Engineer: The target is a germin-like protein from lamiids.

Target sequence: MYGLNTLGVSLVRADFEPKGLIPLHTHPRATELITVLEGTIYAGFLLPAENIFKSRLFSKILKPGDVFVVPQGLVHFQYNVGRTNATILASFNSQNSGFVMIPNIIFASDPPILDDVLAKGFQLNKKVIQQLRKKFA

Starting minibinder: MLIIFILRVKDKDGNIQYKQAILDSDDPNPDSEEYKEFMKNLKKYLDDKGYTLISMVKIYGLD

Folding the sequences together gives this model.
């Protein structure tokens, strides 16, 4: 029932075992409001810095009841830094936020990006790029 | 409803890797037959690769 019954929000739960990680990702079509229900979550997002070759990390260690906002489209992560299970509730201002995992779109694209492009871009030798592709295959 | 699993695994060489799996299910209940079958198949995949599961994150909608 797309679009006809939507109120413009959606709700996601994530349950993290100790050292559980949602890696660097984006939600292209929504801002995310994270509420921690249980445990301790290290969350952060990346902003451009004045130097275009640098970024600023805005991050926080979140405890139960803490809230953290990830502006639309920004690359971000969540990590359980505690010794117990953690739970977050993520609210989005869209029924279709998207979920784009950064390492996966780079190393597991179809068709693949040429090795030379990735190797030069990341300043790595091609052997390392080939190993990374294999891990994300 | 999609249930996304992000798996922290150790490969045969002792290196940490992150793998992803998706279950399209109406019920995230671990007792459901669909969930149990999915987890069985996931375990087989990990075993076939020589991966040891260390921890996971489970992500699912509540709408």
């Amino acid at each position: 029932m797309y679009g006809l019954n939507t109120l413009g929000v959606s709700l996601v739960r994530a349950d993290f075992e100790p050292k559980g990680l949602i890696p660097l990702h984006t939600h292209p079509r929504a801002t995310e409001l994270i509420t921690v229900l249980e445990g301790t979550i290290y969350a952060g997002f990346l902003l451009p810095a004045e130097n275009i070759f640098k970024s600023r990390l805005f991050s926080k260690i979140l405890k139960p009841g803490d809230v953290f906002v990830v502006p639309q489209g920004l690359v971000h992560f969540q990590y359980n830094v505690g010794r117990t299970n953690a739970t977050i509730l993520a609210s989005f201002n869209s029924q279709n936020s998207g979920f784009v995992m950064i390492p996966n779109i780079i190393f597991a694209s179809d068709p693949p990006i040429l090795d030379d492009v990735l190797a030069k871009g990341f300043q790595l030798n091609k052997k390392v790029i080939q190993q990374l592709r294999k891990k994300f295959a | 409803m999609l249930i996304i699993f992000i798996l922290r695994v150790k490969d045969k060489d002792g290196n940490i890797q992150y793998k992803q799996a998706i279950l399209d299910s109406d019920d995230p209940n671990p007792d459901s037959e669909e969930y149990k079958e999915f987890m069985k198949n996931l375990k087989k995949y990990l075993d076939d690769k020589g991966y040891t599961l260390i921890s996971m994150v489970k992500i699912y909608g509540l709408d």

Analyst: All structures and mutation effects here are inferred from computational predictions, not measured.

Engineer: What does S55L/I59E do to the binder? Its Ser55 grazes the target from Glu17 to Gly20, and Ile59, also in the third strand, rests against target Ile22.

Analyst: Predicted affinity falls sharply, and no reliable binding pose emerges. A charge at the hydrophobic Ile22 contact is a plausible cause, though the leucine may contribute.

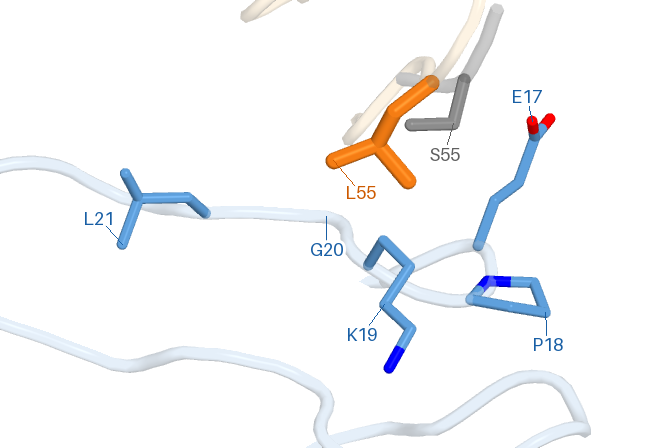
S55L is overlaid on the earlier pose, with the old side chain gray, the new one orange and target Glu17 through Leu21 blue. The close-ups each come from a single predicted structure, whose polar contacts are dashed; the description keeps to bonds found in a majority of the models.

Engineer: What about K19Y/S55Y? Binder Lys19, in the second strand, hydrogen-bonds to the backbone of target Lys135, while Ser55 makes only those glancing contacts.

Analyst: Predicted affinity is about unchanged, so the starting design stays. Tyr55 lies against target Lys19 and Gly20, but Tyr19 has no lasting contact, and binder Gln20 stops packing against target Met101. Gains and losses may cancel.

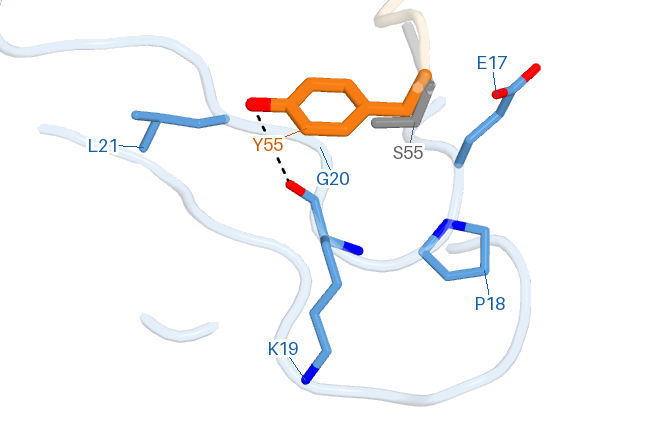
S55Y is shown beside target Glu17 through Leu21.

Engineer: And I59E/Y60Q? Ile59 meets target Ile22, while Tyr60 pairs backbones with target Arg13, packs against it, and hydrogen-bonds to Arg13 and Asp15.

Analyst: This mutant badly underperforms the starting design in silico, with no dependable pose. Both mutants containing Glu59 fare similarly, suggesting that charge suits this site poorly, although neither isolates it.

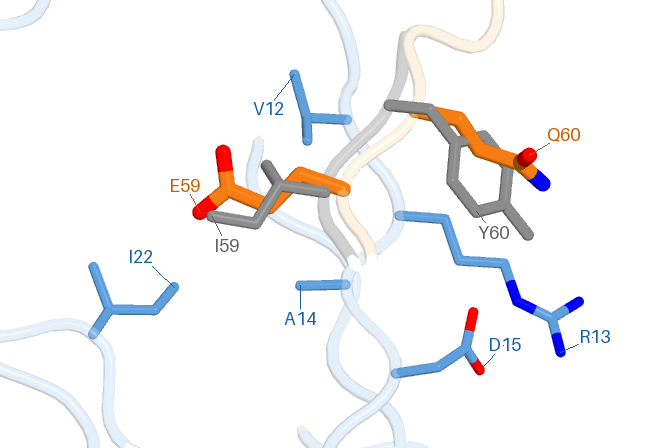
I59E/Y60Q appears with target Val12 through Asp15 and Ile22.

Engineer: How does R8Q/Q17S fare? Arg8, in the first strand, brushes target Lys19, and Gln17, in the second, brushes target Lys135.

Analyst: Predicted affinity rises, making this the current lead. Ser17 settles against target Lys135 and binder Ile16 gains a backbone hydrogen bond to it, though binder Gln20 loses its packing with target Met101. Gln8 remains peripheral. Serine may let the strand approach more closely, or removing arginine may ease repulsion from target Lys19.

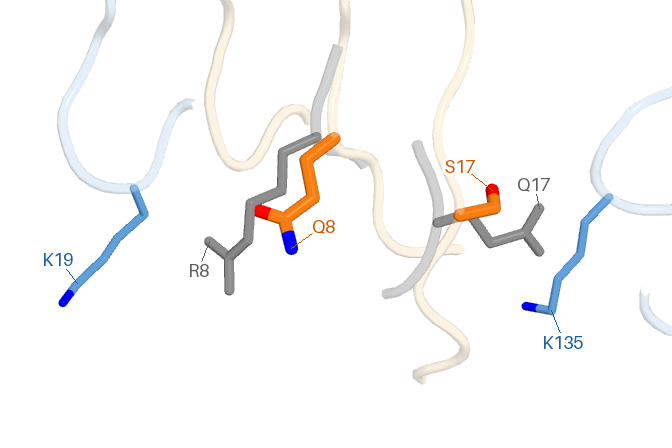
R8Q/Q17S is shown with target Lys19 and Lys135.

Engineer: What does K58R do? Binder Lys58 pairs its backbone with that of target Asp15.

Analyst: Predicted affinity holds level, so lysine stays. Arg58 keeps the pairing and adds packing and a salt bridge with Asp15, while binder Ser55 hydrogen-bonds to the target backbone at Pro18 and Gly20. Such polar contacts may only repay the cost of displacing water.

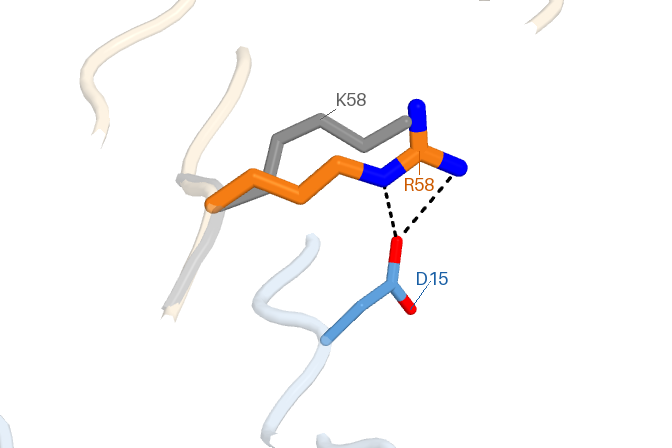
K58R is drawn beside target Asp15.

Engineer: And N15E/Q20I, in the second strand? Asn15 skims target Lys135, and Gln20 hydrogen-bonds to target Asn104.

Analyst: It outperforms the current lead in silico and replaces it. Glu15 forms a salt bridge with target Lys135, and Ile20 trades the hydrogen bond for packing against target Met101. Charge pairing and hydrophobic contact could both help.

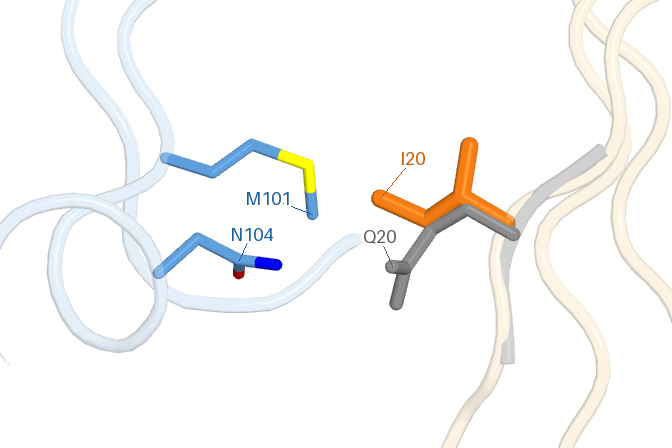
Q20I appears with target Met101 and Asn104.

Engineer: What happens with I6L/Y60W? Ile6, in the first strand, sits against target Ile22 and Pro23, and Tyr60 packs and hydrogen-bonds with target Arg13.

Analyst: Predicted affinity is far lower, and the pose becomes uncertain. Leucine branches differently and tryptophan is bulkier, so either could spoil a close fit.

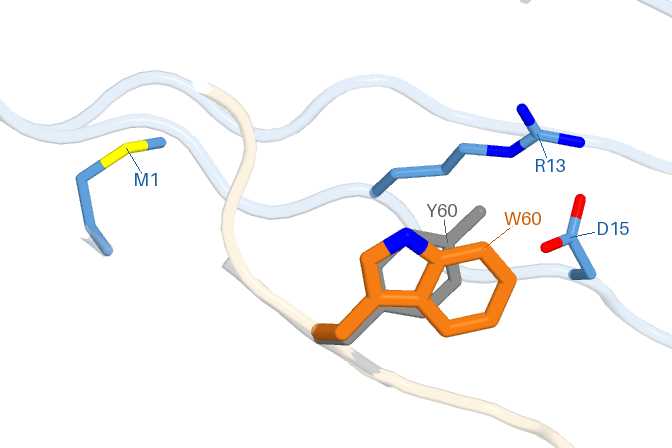
Y60W is shown near target Met1, Arg13 and Asp15.

Engineer: How about M56E/V57I? Met56 packs and pairs backbones with target Glu17, while Val57 nestles among target Phe16, Gly20, Leu21 and Ile22.

Analyst: Predicted affinity falls steeply, leaving no trustworthy pose. Glutamate may repel target Glu17, and isoleucine may overfill the space that valine occupies.

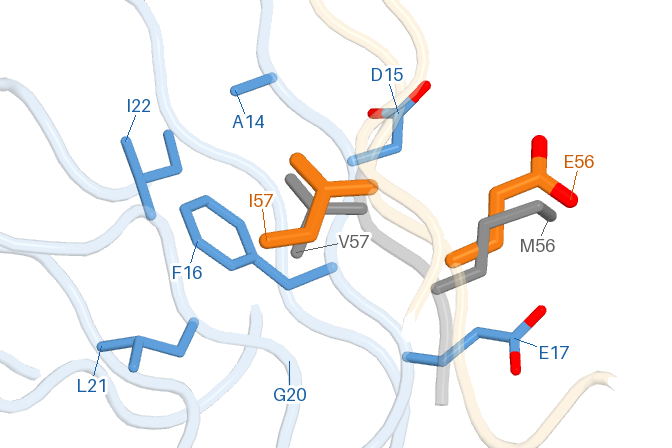
M56E/V57I appears with target Ala14 through Glu17 and Gly20 through Ile22.

Engineer: And Y18F/K58Y? In the current lead, Tyr18 lightly touches target Lys135, and Lys58 pairs with target Asp15.

Analyst: The mutant underperforms by a wide margin in silico. Yet Phe18 packs against target Leu21 and Pro23, and Tyr58 keeps the pairing while leaning on Asp15. These contacts don't explain the loss.

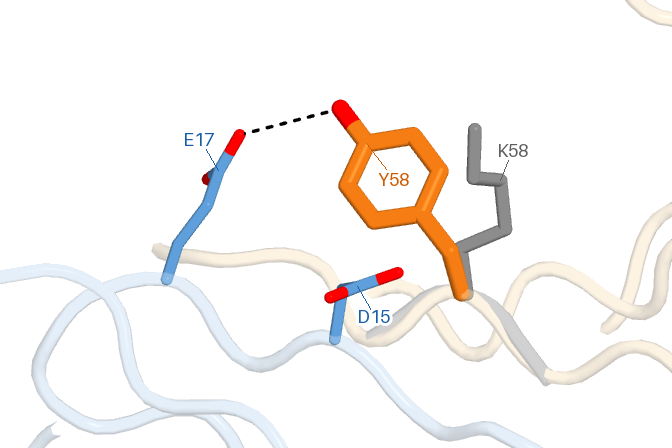
K58Y is drawn with target Asp15 and Glu17.

Engineer: What of Y18E/L62N? Tyr18 grazes target Lys135. Leu62, in the binder's tail, pairs backbones with target Leu11 and packs against Leu11 and Arg13.

Analyst: Predicted affinity is lower. Both new residues only skim the target, and binder Tyr60 loses a hydrogen bond to target Arg13, although Ser55 gains packing with target Lys19. Losing two large, mostly nonpolar side chains probably leaves less surface buried.

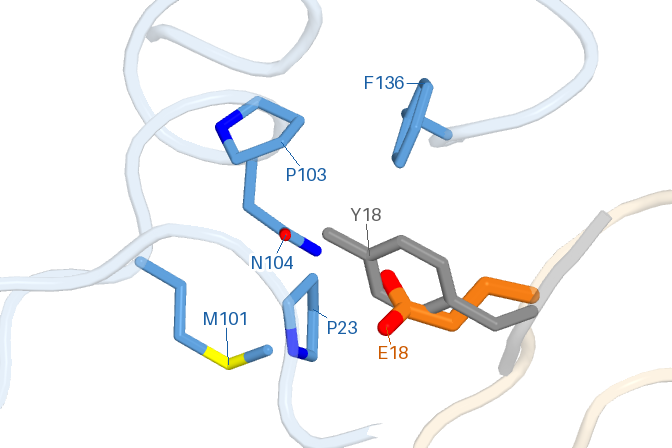
Y18E is shown among target Pro23, Met101, Pro103, Asn104 and Phe136.

Engineer: How does K19D/I59W compare? Binder Lys19 bonds to the backbone of target Lys135, and Ile59 contacts target Ile22.

Analyst: Predicted affinity falls. Trp59 reaches target Val12, Ala14, Ile22, His27, Ala90, Phe92 and Phe99, but Asp19 loses the hydrogen bond. Since K19Y/S55Y loses that bond without a net penalty, the cause may instead be the new negative charge or crowding by the large ring.

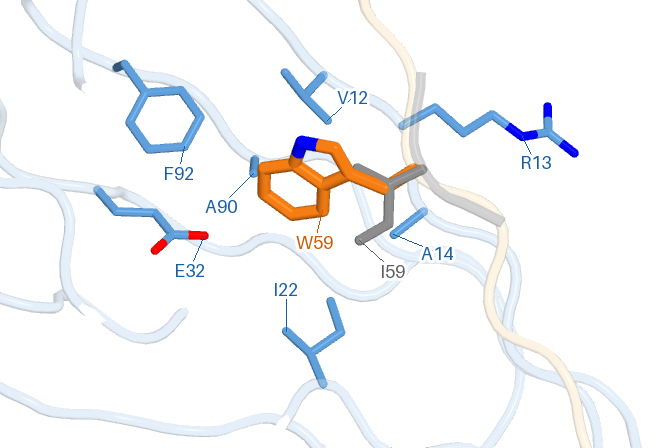
I59W appears amid target residues including Val12, Ala14, Ile22, Ala90 and Phe92.

Engineer: And Y18F/L62D? Again, Tyr18 brushes target Lys135, and Leu62 lies against target Leu11 and Arg13.

Analyst: It underperforms the current lead in silico. Phe18 meets target Leu21 and Pro23, while Asp62 loses the backbone pairing and only grazes target Met1, Asn5 and Leu11. Position 62 may prefer a hydrophobic residue, though both polar replacements come with a change at 18.

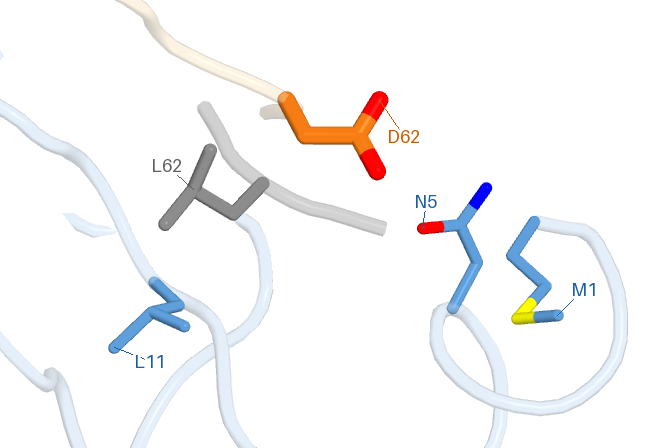
L62D is shown with target Met1, Asn5 and Leu11, with the old binder overlaid on the new pose.

Engineer: How does I6S/Y60F do? Ile6 rests on target Ile22 and Pro23, and Tyr60 holds target Arg13 through backbone pairing, packing and a further hydrogen bond.

Analyst: Predicted affinity falls a long way. Ser6 hydrogen-bonds to the backbone of target Leu21 but gives up the packing. Phe60 keeps its pairing and packing with Arg13 but loses the further bond, and binder Ile16 no longer bonds to target Lys135. The lost hydrophobic contact, the missing tyrosine hydroxyl or both could be responsible.

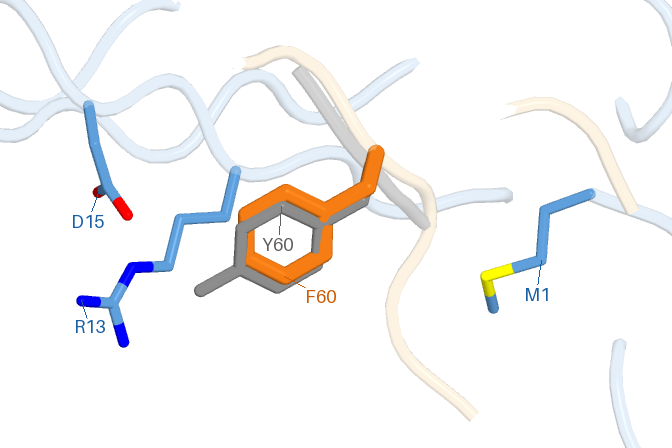
Y60F is drawn near target Met1, Arg13 and Asp15.

Engineer: What does E15R do? Binder Glu15 forms the salt bridge with target Lys135.

Analyst: Predicted affinity is lower. Arg15 hardly contacts the lysine, and the salt bridge is gone. As a single mutation, this supports a preference for negative over positive charge here.

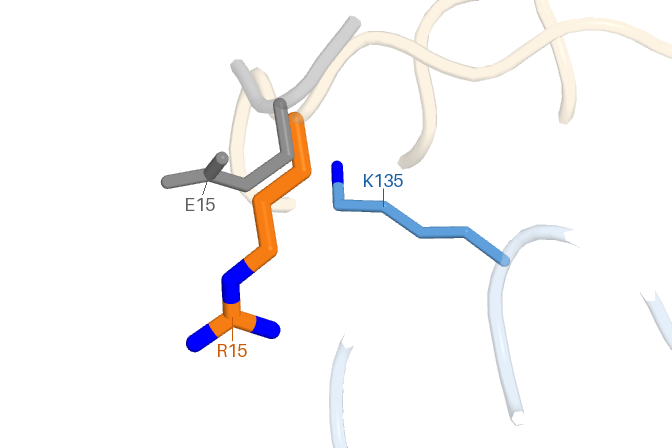
E15R is shown beside target Lys135.

Engineer: What about L2M? Binder Leu2, early in the first strand, has no persistent contact with the target.

Analyst: Predicted affinity stays much the same, and leucine is kept. Met2 makes no lasting contact either, so exchanging one nonpolar side chain for another probably matters little here.

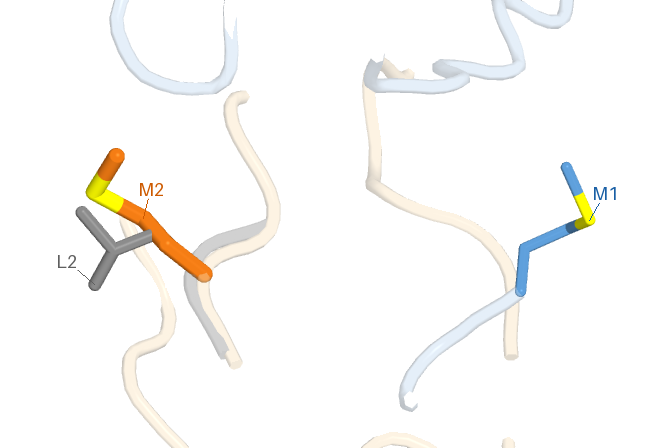
L2M appears with target Met1.

Engineer: And I4F? Ile4, in the same strand, lies against target Phe99.

Analyst: The mutant roughly matches the current lead in silico and is not carried forward. Phe4 loses that contact. Binder Leu62 leaves target Leu11 to pack against Val12 and Phe99, and binder Tyr60 loses a hydrogen bond to target Arg13. The tail's new packing may compensate for the losses.

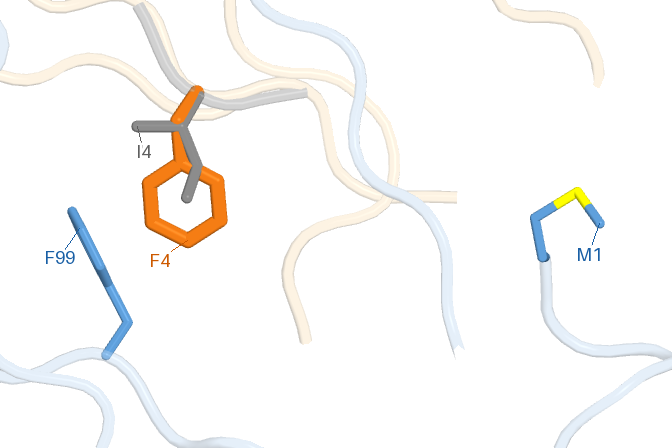
I4F is shown with target Met1 and Phe99.

Engineer: How does L2V/G61V compare? Leu2 makes no regular contact, and Gly61, just past the third strand, skims target Leu11 and Val12.

Analyst: There is little change in predicted affinity, so the current lead stands. Val2 stays out of the interface. Val61 packs against target Met1, and binder Tyr60 against target Asp15, but target Arg13 loses a hydrogen bond from Tyr60 and its packing with Leu62. This looks like an even exchange.

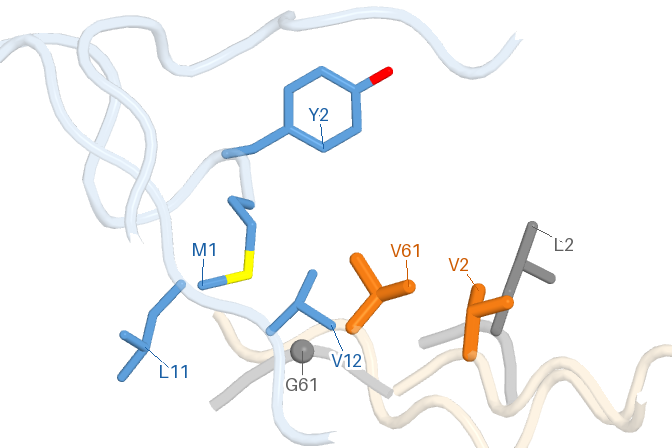
L2V/G61V is drawn with target Met1, Tyr2, Leu11 and Val12.

Engineer: What happens with S55A? Binder Ser55 still only grazes the target's turn from Glu17 to Gly20.

Analyst: Predicted affinity is higher, and this mutant becomes the current lead. Ala55 packs against target Lys19. Farther along, binder Leu62 moves from target Leu11 to Val12 and Phe99, and Tyr60 loses a hydrogen bond to target Arg13. Those same shifts accompany I4F without a gain, so the benefit may be local. A methyl group may fit neatly against the lysine's carbon chain, whereas the bulky leucine and tyrosine bring no gain in their double mutants.

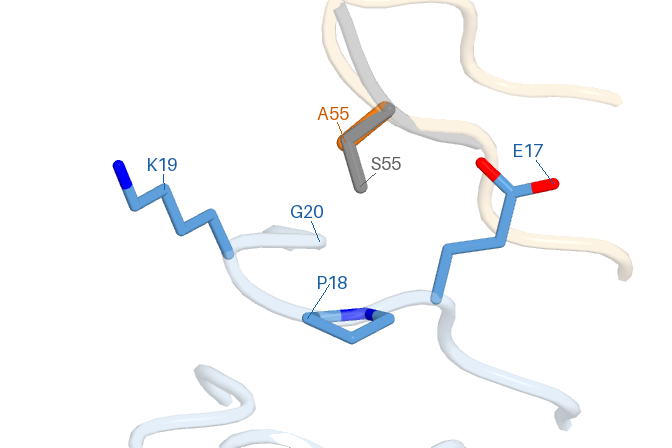
S55A is shown beside target Glu17, Pro18, Lys19 and Gly20.

Engineer: And M1H? The binder's Met1 has no sustained contact with the target.

Analyst: Predicted affinity is essentially unchanged, so methionine stays. His1 makes no lasting contact either. Binder Leu62 returns from target Val12 and Phe99 to Leu11, and Tyr60 regains its hydrogen bond to target Arg13, suggesting that the tail has two similarly favorable arrangements.

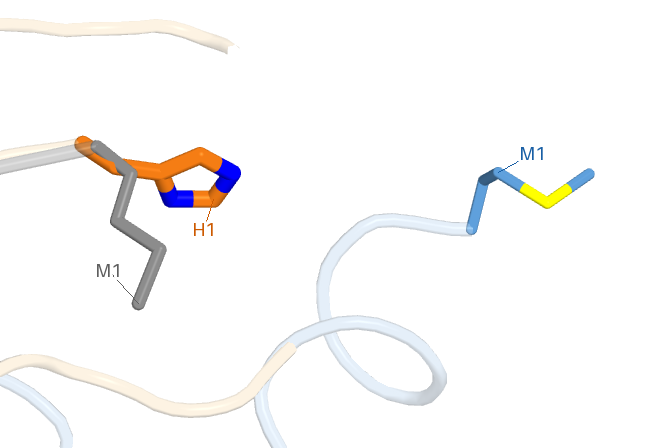
M1H appears with the target's own Met1.

Engineer: Which design is best overall?

Analyst: The one carrying R8Q/N15E/Q17S/Q20I/S55A. Its predicted affinity is far higher than that of the starting design, and its interface is modelled with confidence.

Final sequence: MLIIFILQVKDKDGEISYKIAILDSDDPNPDSEEYKEFMKNLKKYLDDKGYTLIAMVKIYGLD

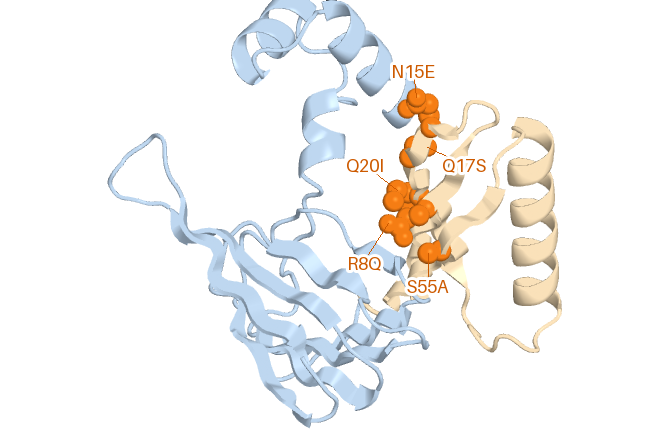
The whole final complex is shown with the target pale blue, the binder pale orange and the side chains that differ from the start as orange spheres.

Engineer: What does this target want from a binder?

Analyst: The predictions favor a strand that pairs with the target's own, with binder Met56, Lys58 and Tyr60 bonding backbone to backbone with target Glu17, Asp15 and Arg13. Alongside it, binder Ile6, Val57 and Ile59 gather around target Ile22, where branched hydrophobic side chains of those sizes appear to fit best. Alanine is favored at binder position 55, and Leu62 supplies nonpolar packing against target Val12 and Phe99.

The binder's second strand provides another anchor. Its Glu15 forms a salt bridge with target Lys135, which also meets the small Ser17, Lys19 and the backbone of Ile16. Binder Ile20 covers target Met101, and in the final model binder Tyr18 packs among target Pro23, Met101, Asn104 and Phe136 and hydrogen-bonds to Asn104.

The predictions argue against positive charge at binder position 15. They also caution against acidic residues at 56 or 59, polar ones at 6 or 62, added bulk at 57 or 59, and replacing Tyr18 or Tyr60, though those warnings all rest on paired mutations. Extra contacts alone do not reliably raise predicted affinity, so the favored approach is to preserve the paired strand and its hydrophobic cluster while tuning size and charge around them.